The target, a DUF3846 domain-containing protein from Actinomycetes: MGVQAVKIDTEGVATVVDLGENTLKGFYEHIGCQWVDVVRLDPAKGFDMWIDDEGAVLAEPVLNVVATGIARQHGFDWQPYFGTVVFAASNDEGDTIDLPEEDRERLLAISKRWQEAPAR

The starting nanobody, numbered sequentially along its chain: QVQLVESGGGLVQPGGRLRLSCAASGFTGILKLVQWYRQSPGTERELVAAIFVRSGIKDYGDSVKGRFTISRDNAKTTVYLEMNSLKPEDTATYYCSARIGFGNYWGRGTQVTVSS

Backbone model:
Amino acid sequence: MGVQAVKIDTEGVATVVDLGENTLKGFYEHIGCQWVDVVRLDPAKGFDMWIDDEGAVLAEPVLNVVATGIARQHGFDWQPYFGTVVFAASNDEGDTIDLPEEDRERLLAISKRWQEAPAR
Amino acid sequence: QVQLVESGGGLVQPGGRLRLSCAASGFTGILKLVQWYRQSPGTERELVAAIFVRSGIKDYGDSVKGRFTISRDNAKTTVYLEMNSLKPEDTATYYCSARIGFGNYWGRGTQVTVSS
């Protein structure tokens, strides 16, 4: 029914979420912000990270260590990311589509390793 | 001074079509996200369509998906809403909103009336 995505919060917890049929509304609801933005982590594969566009300029910004690490793995290694993020897929026409199962499993595994790391 | 100017509204018959334009001017930043909202008297404002102008990533409200198409011009300063198969329930004031830098801006709206 709705579009499958993976949310990672600032505590590093990954959750598979249903964005619903109106995916932009879904991004706003799960991220919890007034303005979203999209970071094209792998444009060829349509792998995107949706963020709070104002996350770095909030009165009390909260670093998302896991999301920042994932972004660095994709070559975005010079800026941190703040707040809850949502990973999603898009097709060549710019529509948001189901995040492939292998990507969902990979993101969940990254979160699990982070949760199990000493002194996190 | 940032201005958003909607145009293209009007009176049409059911099954008709209209093309709305949202032209942004008076800014020095990047036009990041443009959204179309609509509102009928006595209702909440409804998100109709959105486009991230640089990437082309876009989305639609459930009630218009398949009938409306959002797009932008090559210069990425004007966003269009192509409205097809119009129904009386599409009657509303249509507003364009834009995110430019960290600023948020709204147009005055354009009336669309679909009369049976």
């Amino acid at each position: 029914m709705g579009v499958q995505a993976v949310k990672i919060d600032t505590e590093g917890v990954a959750t598979v979420v249903d964005l619903g049929e109106n995916t932009l509304k879904g991004f706003y609801e799960h991220i919890g912000c007034q303005w979203v933005d999209v970071v094209r982590l792998d444009p060829a594969k349509g792998f995107d990270m949706w963020i709070d566009d104002e996350g770095a300029v909030l009165a009390e910004p909260v670093l998302n260590v896991v999301a920042t690490g994932i972004a660095r793995q994709h070559g975005f290694d010079w800026q941190p990311y703040f707040g809850t993020v949502v990973f999603a897929a898009s097709n060549d026409e710019g529509d948001t589509i189901d995040l492939p199962e292998e990507d969902r499993e990979r993101l969940l595994a990254i979160s699990k390793r982070w949760q199990e790391a000493p002194a996190r | 001074q940032v201005q958003l100017v909607e145009s293209g509204g009007g009176l049409v018959q059911p099954g008709g079509r209209l093309r709305l334009s949202c032209a942004a001017s008076g800014f020095t930043g990047i036009l990041k996200l443009v959204q179309w909202y609509r509102q009928s008297p006595g209702t909440e404002r409804e998100l109709v369509a959105a486009i991230f102008v640089r990437s082309g990533i876009k989305d639609y409200g459930d009630s218009v998906k398949g009938r409306f198409t959002i797009s932008r011009d090559n210069a990425k300063t004007t966003v269009y809403l192509e409205m097809n198969s119009l129904k009386p329930e599409d009657t509303a004031t249509y507003y364009c909103s834009a995110r430019i830098g960290f600023g948020n801006y709204w147009g005055r709206g354009t009336q669309v009336t679909v009369s049976s």

The site spanned a helix, several strands and their neighbouring loops. The nanobody's CDR2 lay across the target's Val36, Val38 and Trp50, reaching Arg40 on one side and Thr23 and Leu24 on the other. CDR1 and CDR3 met the target's Trp35 and the acidic pair Asp53 and Glu54. All structures and binding outcomes here were computed, and none was measured in an experiment.

The first variant, K58N+R99V, decreased predicted affinity sharply relative to the starting design. Lys58 in CDR2 had formed a salt bridge with the target's Asp95, while Arg99 in CDR3 had bridged to its Asp53 and Glu54 and leaned on Trp35. No reliable pose emerged, plausibly because two positive charges facing acidic residues disappeared together.

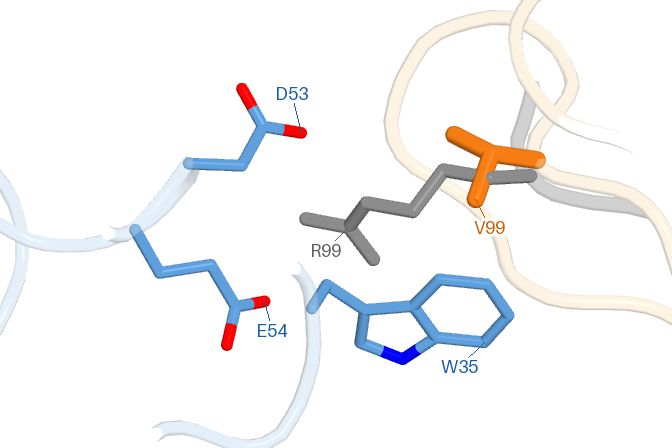
R99V laid onto the earlier design's pose by the target's Trp35, Asp53 and Glu54, with the old side chain gray, the new one orange and target residues blue. Dashes in these pictures mark polar contacts in a single prediction; a bond that most other predictions lack is treated as absent in the text.

I57D+D59N was far inferior by the score and could not be placed with confidence. In CDR2, Ile57 had rested on the target's Val38, Arg40 and Trp50, and Asp59 had hydrogen-bonded to its Thr23 and the Leu24 backbone. Burying a carboxylate against valine and tryptophan was probably costly, although the replacements were not separated.

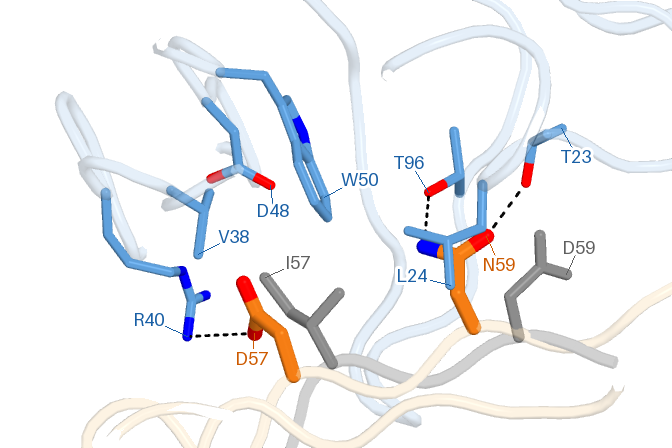
I57D+D59N with the target's Thr23, Leu24, Val38, Arg40 and Trp50.

With S55D+I57Q, predicted affinity again fell steeply and the pose was uncertain. The nanobody's Ser55 had only grazed the target's Val38 and Arg40. An aspartate might have paired with that arginine, but the accompanying glutamine put a polar group where Ile57 had supplied hydrophobic packing.

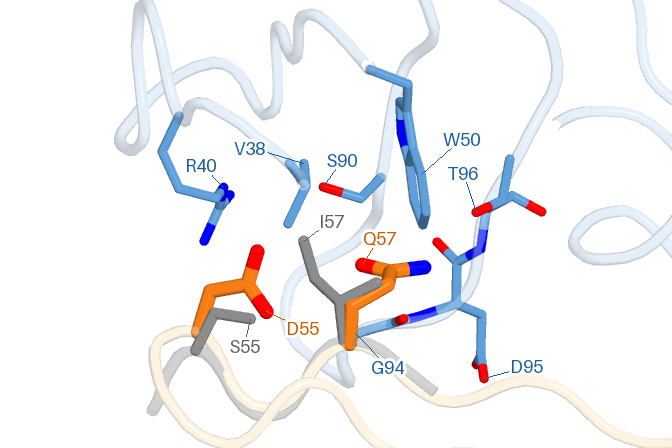
S55D+I57Q laid onto the earlier design's pose near the target's Val38, Arg40 and Trp50.

K32R+G101D decreased predicted affinity. Arginine at CDR1 position 32 kept the lysine's salt bridge to the target's Asp53. In CDR3, Gly101 had lain just within reach of that same aspartate, whereas Asp101 found no stable partner and may have been repelled. The nanobody's Lys58 also lost its hydrogen bond to the target's Glu93 backbone.

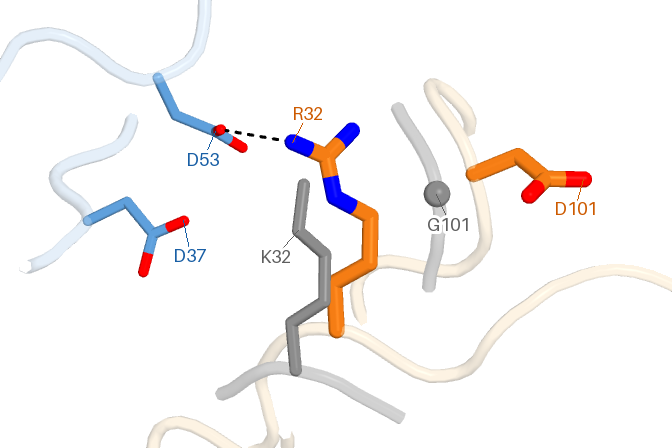
K32R+G101D with the target's Asp37 and Asp53.

K32Q on its own was inferior by the score, with no dependable pose. Glutamine can donate hydrogen bonds but has no charge, so the result suggested that the salt bridge from the nanobody's Lys32 to the target's Asp53 was useful.

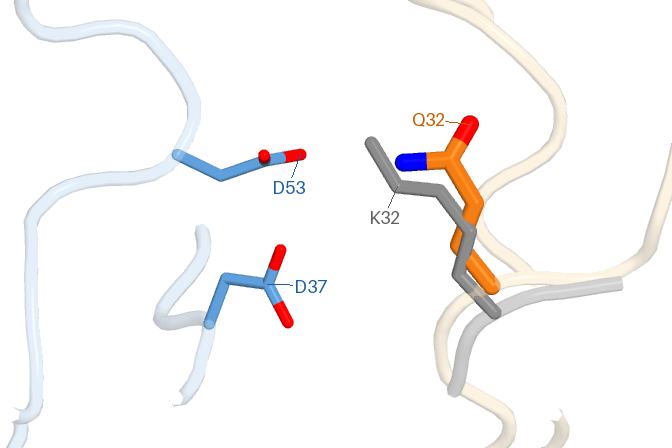
K32Q beside the target's Asp37 and Asp53.

F52Y+S55T left predicted affinity about the same. Phe52 in CDR2 had covered the target's Val36, Asp37, Val38 and Trp50. Tyrosine kept all but the Asp37 contact and added a hydrogen bond to the Val36 backbone, while the nanobody's Thr55 settled against the target's Arg40. The added hydroxyl seemed tolerated, but the starting design remained the working design.

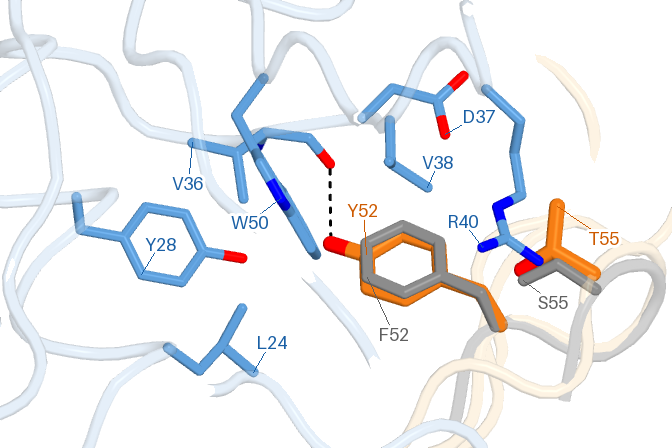
F52Y+S55T among the target's Val36, Asp37, Val38, Arg40 and Trp50.

R99N alone produced a large decrease in predicted affinity and no trustworthy pose. Short, neutral asparagine could neither form salt bridges with the target's Asp53 and Glu54 nor offer much surface to its Trp35. This isolated the nanobody's Arg99 as a likely anchor.

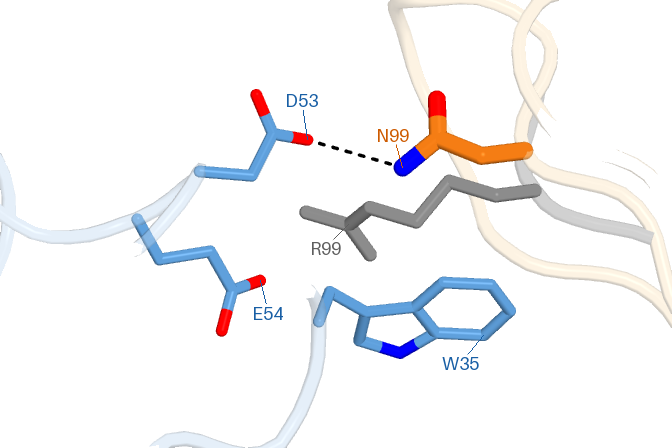
R99N facing the target's Trp35, Asp53 and Glu54.

The score put K32H+F52V far below the working design, and its placement was unresolved. Histidine, mostly neutral, was presumably a poor substitute for lysine opposite the target's Asp53. Valine also offered much less surface than the nanobody's Phe52 had spread over the target's Val36, Val38 and Trp50, so both replacements may have contributed.

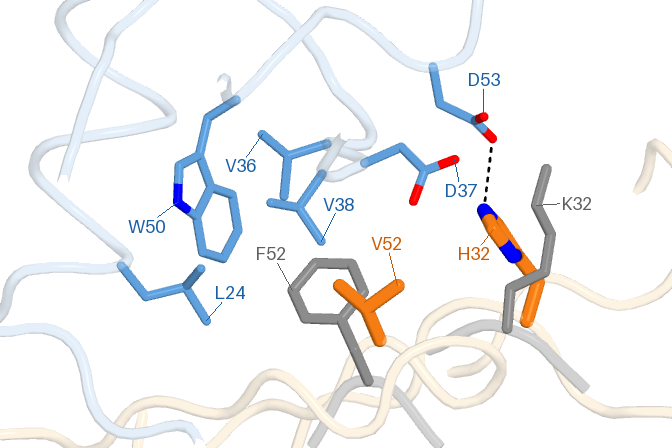
K32H+F52V with the target's Val36, Val38, Trp50 and Asp53.

Predicted affinity decreased with F102A+N104V, both in CDR3. Phe102 had lain against the target's Glu54, and Asn104 had touched and hydrogen-bonded to its Trp35. The pair removed a ring and a polar group, but without a firm pose neither loss could be singled out.

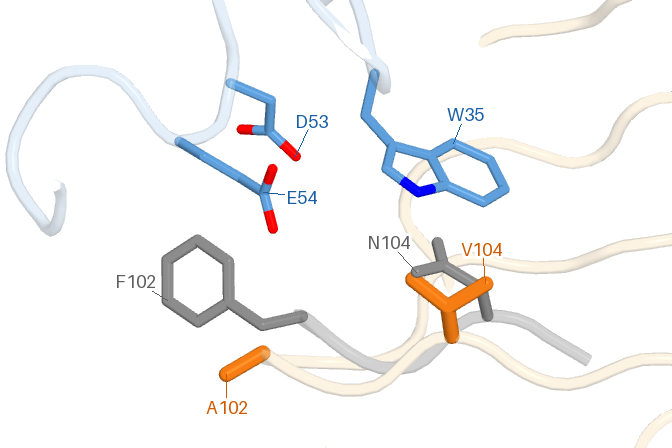
F102A+N104V near the target's Trp35, Asp53 and Glu54.

D59T+R99N was much inferior by the score and also lacked a credible pose. R99N had already caused a large drop alone, so little could be learned about threonine replacing the nanobody's Asp59 beside the target's Thr23 and Leu24.

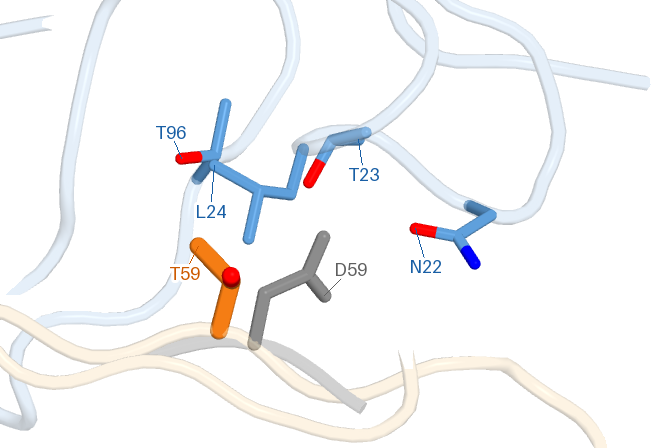
D59T with the target's Asn22, Thr23, Leu24 and Thr96.

For D59R+R99K, predicted affinity dropped a long way and the docking was uncertain. Arginine reversed the charge at the nanobody's position 59, where aspartate had hydrogen-bonded to the target's Thr23 and Leu24. Lysine at 99 kept its charge but lacked the flat guanidinium group that suits both carboxylates and tryptophan. Either could have been responsible.

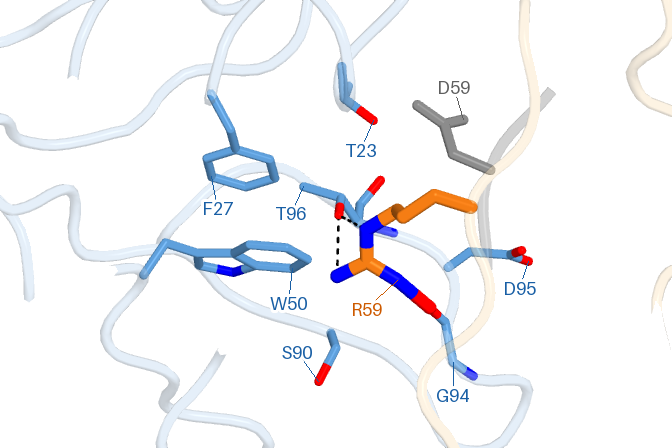
D59R among the target's Thr23, Phe27, Trp50 and Thr96.

S55G increased predicted affinity and became the working design. Where the CDR2 serine had made only glancing contact, the glycine backbone hydrogen-bonded to the target's Arg40, perhaps because the more flexible loop could turn toward it. The nanobody's Phe52 and Phe102 gained contacts with the target's Leu24 and Asp53, respectively. A few contacts lapsed, including the hydrogen bond from the nanobody's Asn104 to the target's Trp35.

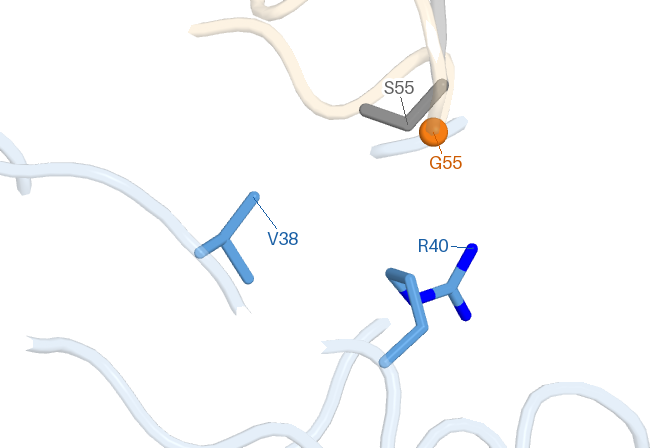
S55G beside the target's Val38 and Arg40.

Against this new working design, G55S+N104D decreased predicted affinity greatly. Restoring the serine removed the backbone bond to the target's Arg40, while the nanobody's Asp104 kept contact with the target's Trp35 and added a hydrogen bond to it. Undoing the glycine probably accounted for part of the drop, but the contacts did not explain its size.

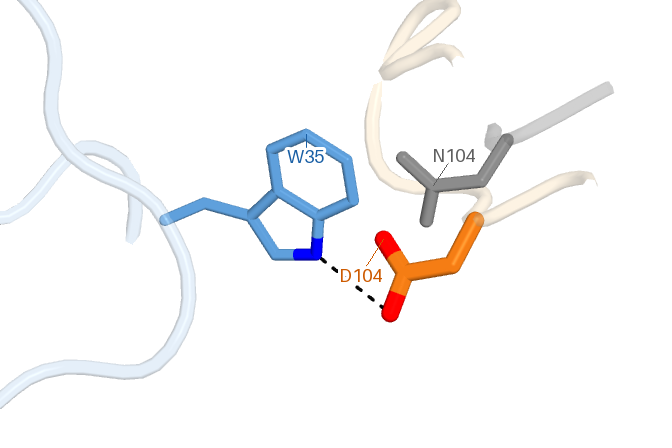
N104D against the target's Trp35.

F52R+I57D came out far inferior by the score, without a convincing pose. Both replacements put charges where the nanobody's Phe52 and Ile57 had jointly covered the target's Val38 and Trp50. That nonpolar surface probably could not compensate for stripping water from charged groups.

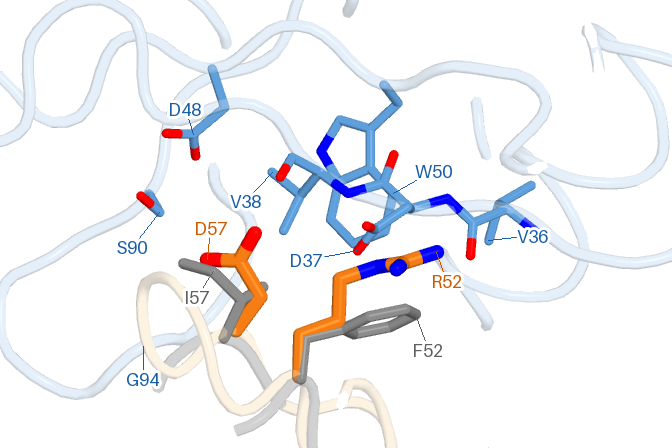
F52R+I57D laid onto the earlier design's pose over the target's Val36, Asp37, Val38 and Trp50.

A large decrease in predicted affinity followed G55W+R99K. The nanobody's Trp55 lay on the target's Val38 and Arg40, without the glycine's backbone bond. Lys99 retained both salt bridges and the contact with the target's Trp35, yet the nanobody's Phe102 left the target's Asp53 and Glu54. New contacts appeared elsewhere, suggesting a shifted fit that could not be assigned to either replacement.

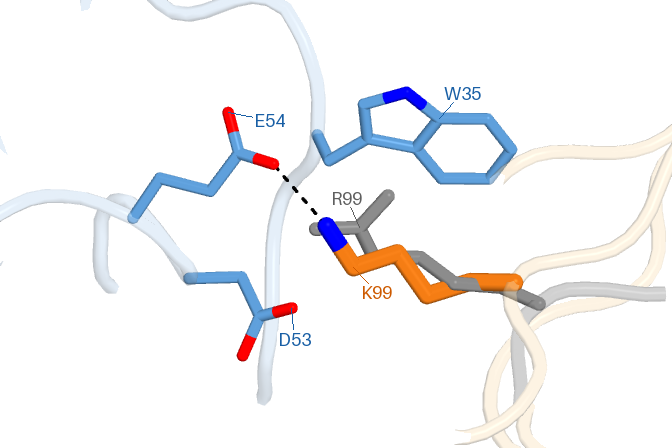
R99K with the target's Trp35, Asp53 and Glu54.

F52V+R54T, both in CDR2, was also far inferior by the score. Valine still reached the target's Val38 and Trp50 but gave up the ring's contacts with Leu24, Val36 and Asp37. Threonine only brushed the target's Asp37, with which Arg54 had formed a salt bridge. Reduced coverage and lost charge were both plausible causes.

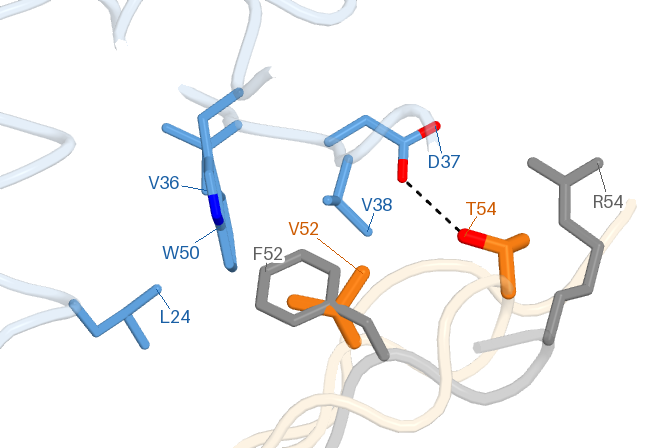
F52V+R54T with the target's Leu24, Val36, Asp37, Val38 and Trp50.

A50V+D59M increased predicted affinity, and both replacements were carried forward. The nanobody's Val50, like the alanine, hardly touched the target's Leu24. Met59 exchanged the aspartate's hydrogen bonds for packing against the target's Leu24, Phe27 and Trp50, a setting suited to a flexible nonpolar chain. That made methionine the likelier contributor, though it was not tested alone. The gain came even as the nanobody's Gly55 lost its bond to the target's Arg40.

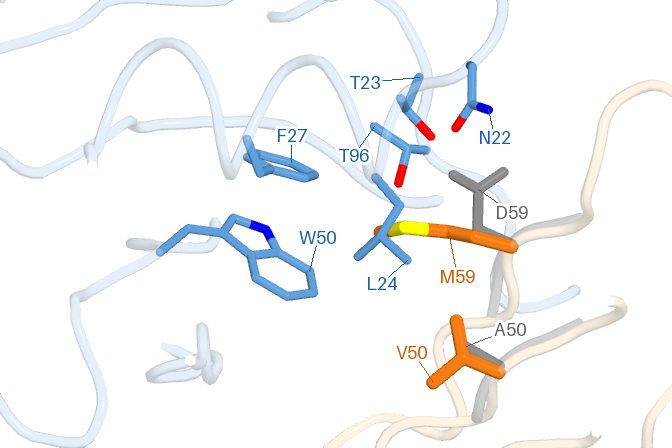
A50V+D59M among the target's Thr23, Leu24, Phe27 and Trp50.

R54K+N104E was superior by the score and became the working design in turn. The nanobody's Lys54 lay along the target's Val38 and Arg40, giving up the arginine's salt bridge to Asp37, and Glu104 touched the target's Trp35 as asparagine had. The nanobody's Val50 and Met59 gained packing on the target's Leu24 and Thr23, respectively, while its Phe102 lost some contacts. The cause of the gain was not evident from these changes.

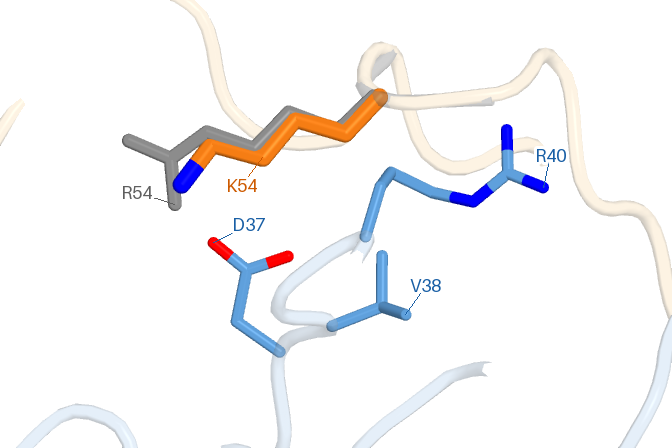
R54K with the target's Asp37, Val38 and Arg40.

Q35I decreased predicted affinity and was not kept. The CDR1 glutamine had scarcely reached the target's Trp35, whereas isoleucine packed against it, so the contacts did not explain the loss. The glutamine may have had a role in supporting the nanobody's own loops.

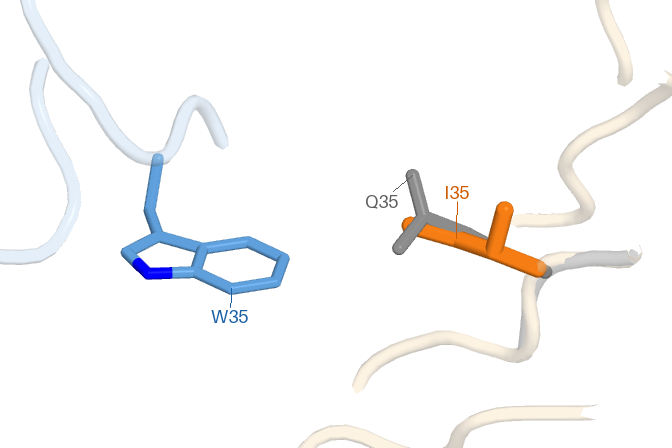
The nanobody's Q35I beside the target's Trp35.

The best design overall carried A50V+R54K+S55G+D59M+N104E. It was far superior to the start by the score, and its modelled interface was confident.

Its sequence: QVQLVESGGGLVQPGGRLRLSCAASGFTGILKLVQWYRQSPGTERELVAVIFVKGGIKMYGDSVKGRFTISRDNAKTTVYLEMNSLKPEDTATYYCSARIGFGEYWGRGTQVTVSS

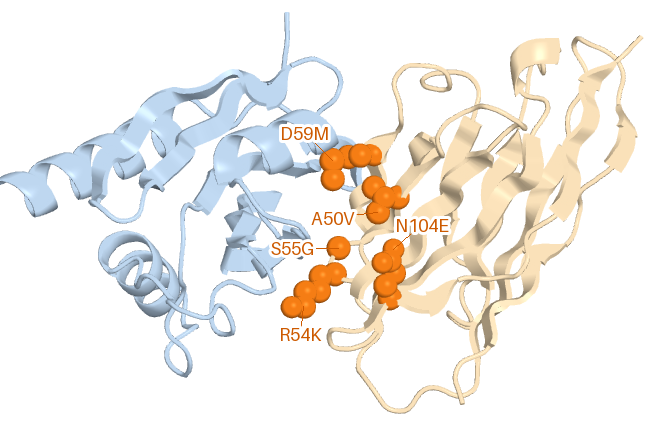
The final complex, with the target pale blue, the nanobody pale orange and side chains that differ from the start as orange spheres.

Taken together, the predictions favored a binder that met this target with nonpolar packing in one region and positive charge in another. Over the target's Leu24, Phe27, Val36, Val38 and Trp50, they favored an aromatic ring at nanobody position 52, isoleucine at 57 and methionine at 59, which arrived with Val50. Opposite the target's Asp53 and Glu54, they favored Arg99 and a positive charge at 32, with Leu33 and Arg99 covering the target's Trp35. Glycine was preferred at nanobody position 55, near the target's Arg40, although its hydrogen bond did not persist. Lys54 and Glu104 were supported only as a pair, and Lys58 and Phe102 were never tested singly.

The predictions argued against neutralizing nanobody positions 32 or 99 and against isoleucine at 35. With less certainty, because the replacements came in pairs, they also disfavored a small or charged residue at 52, a polar or charged one at 57, tryptophan at 55, lysine at 99 and an acid at 101. An added contact did not by itself mean higher predicted affinity.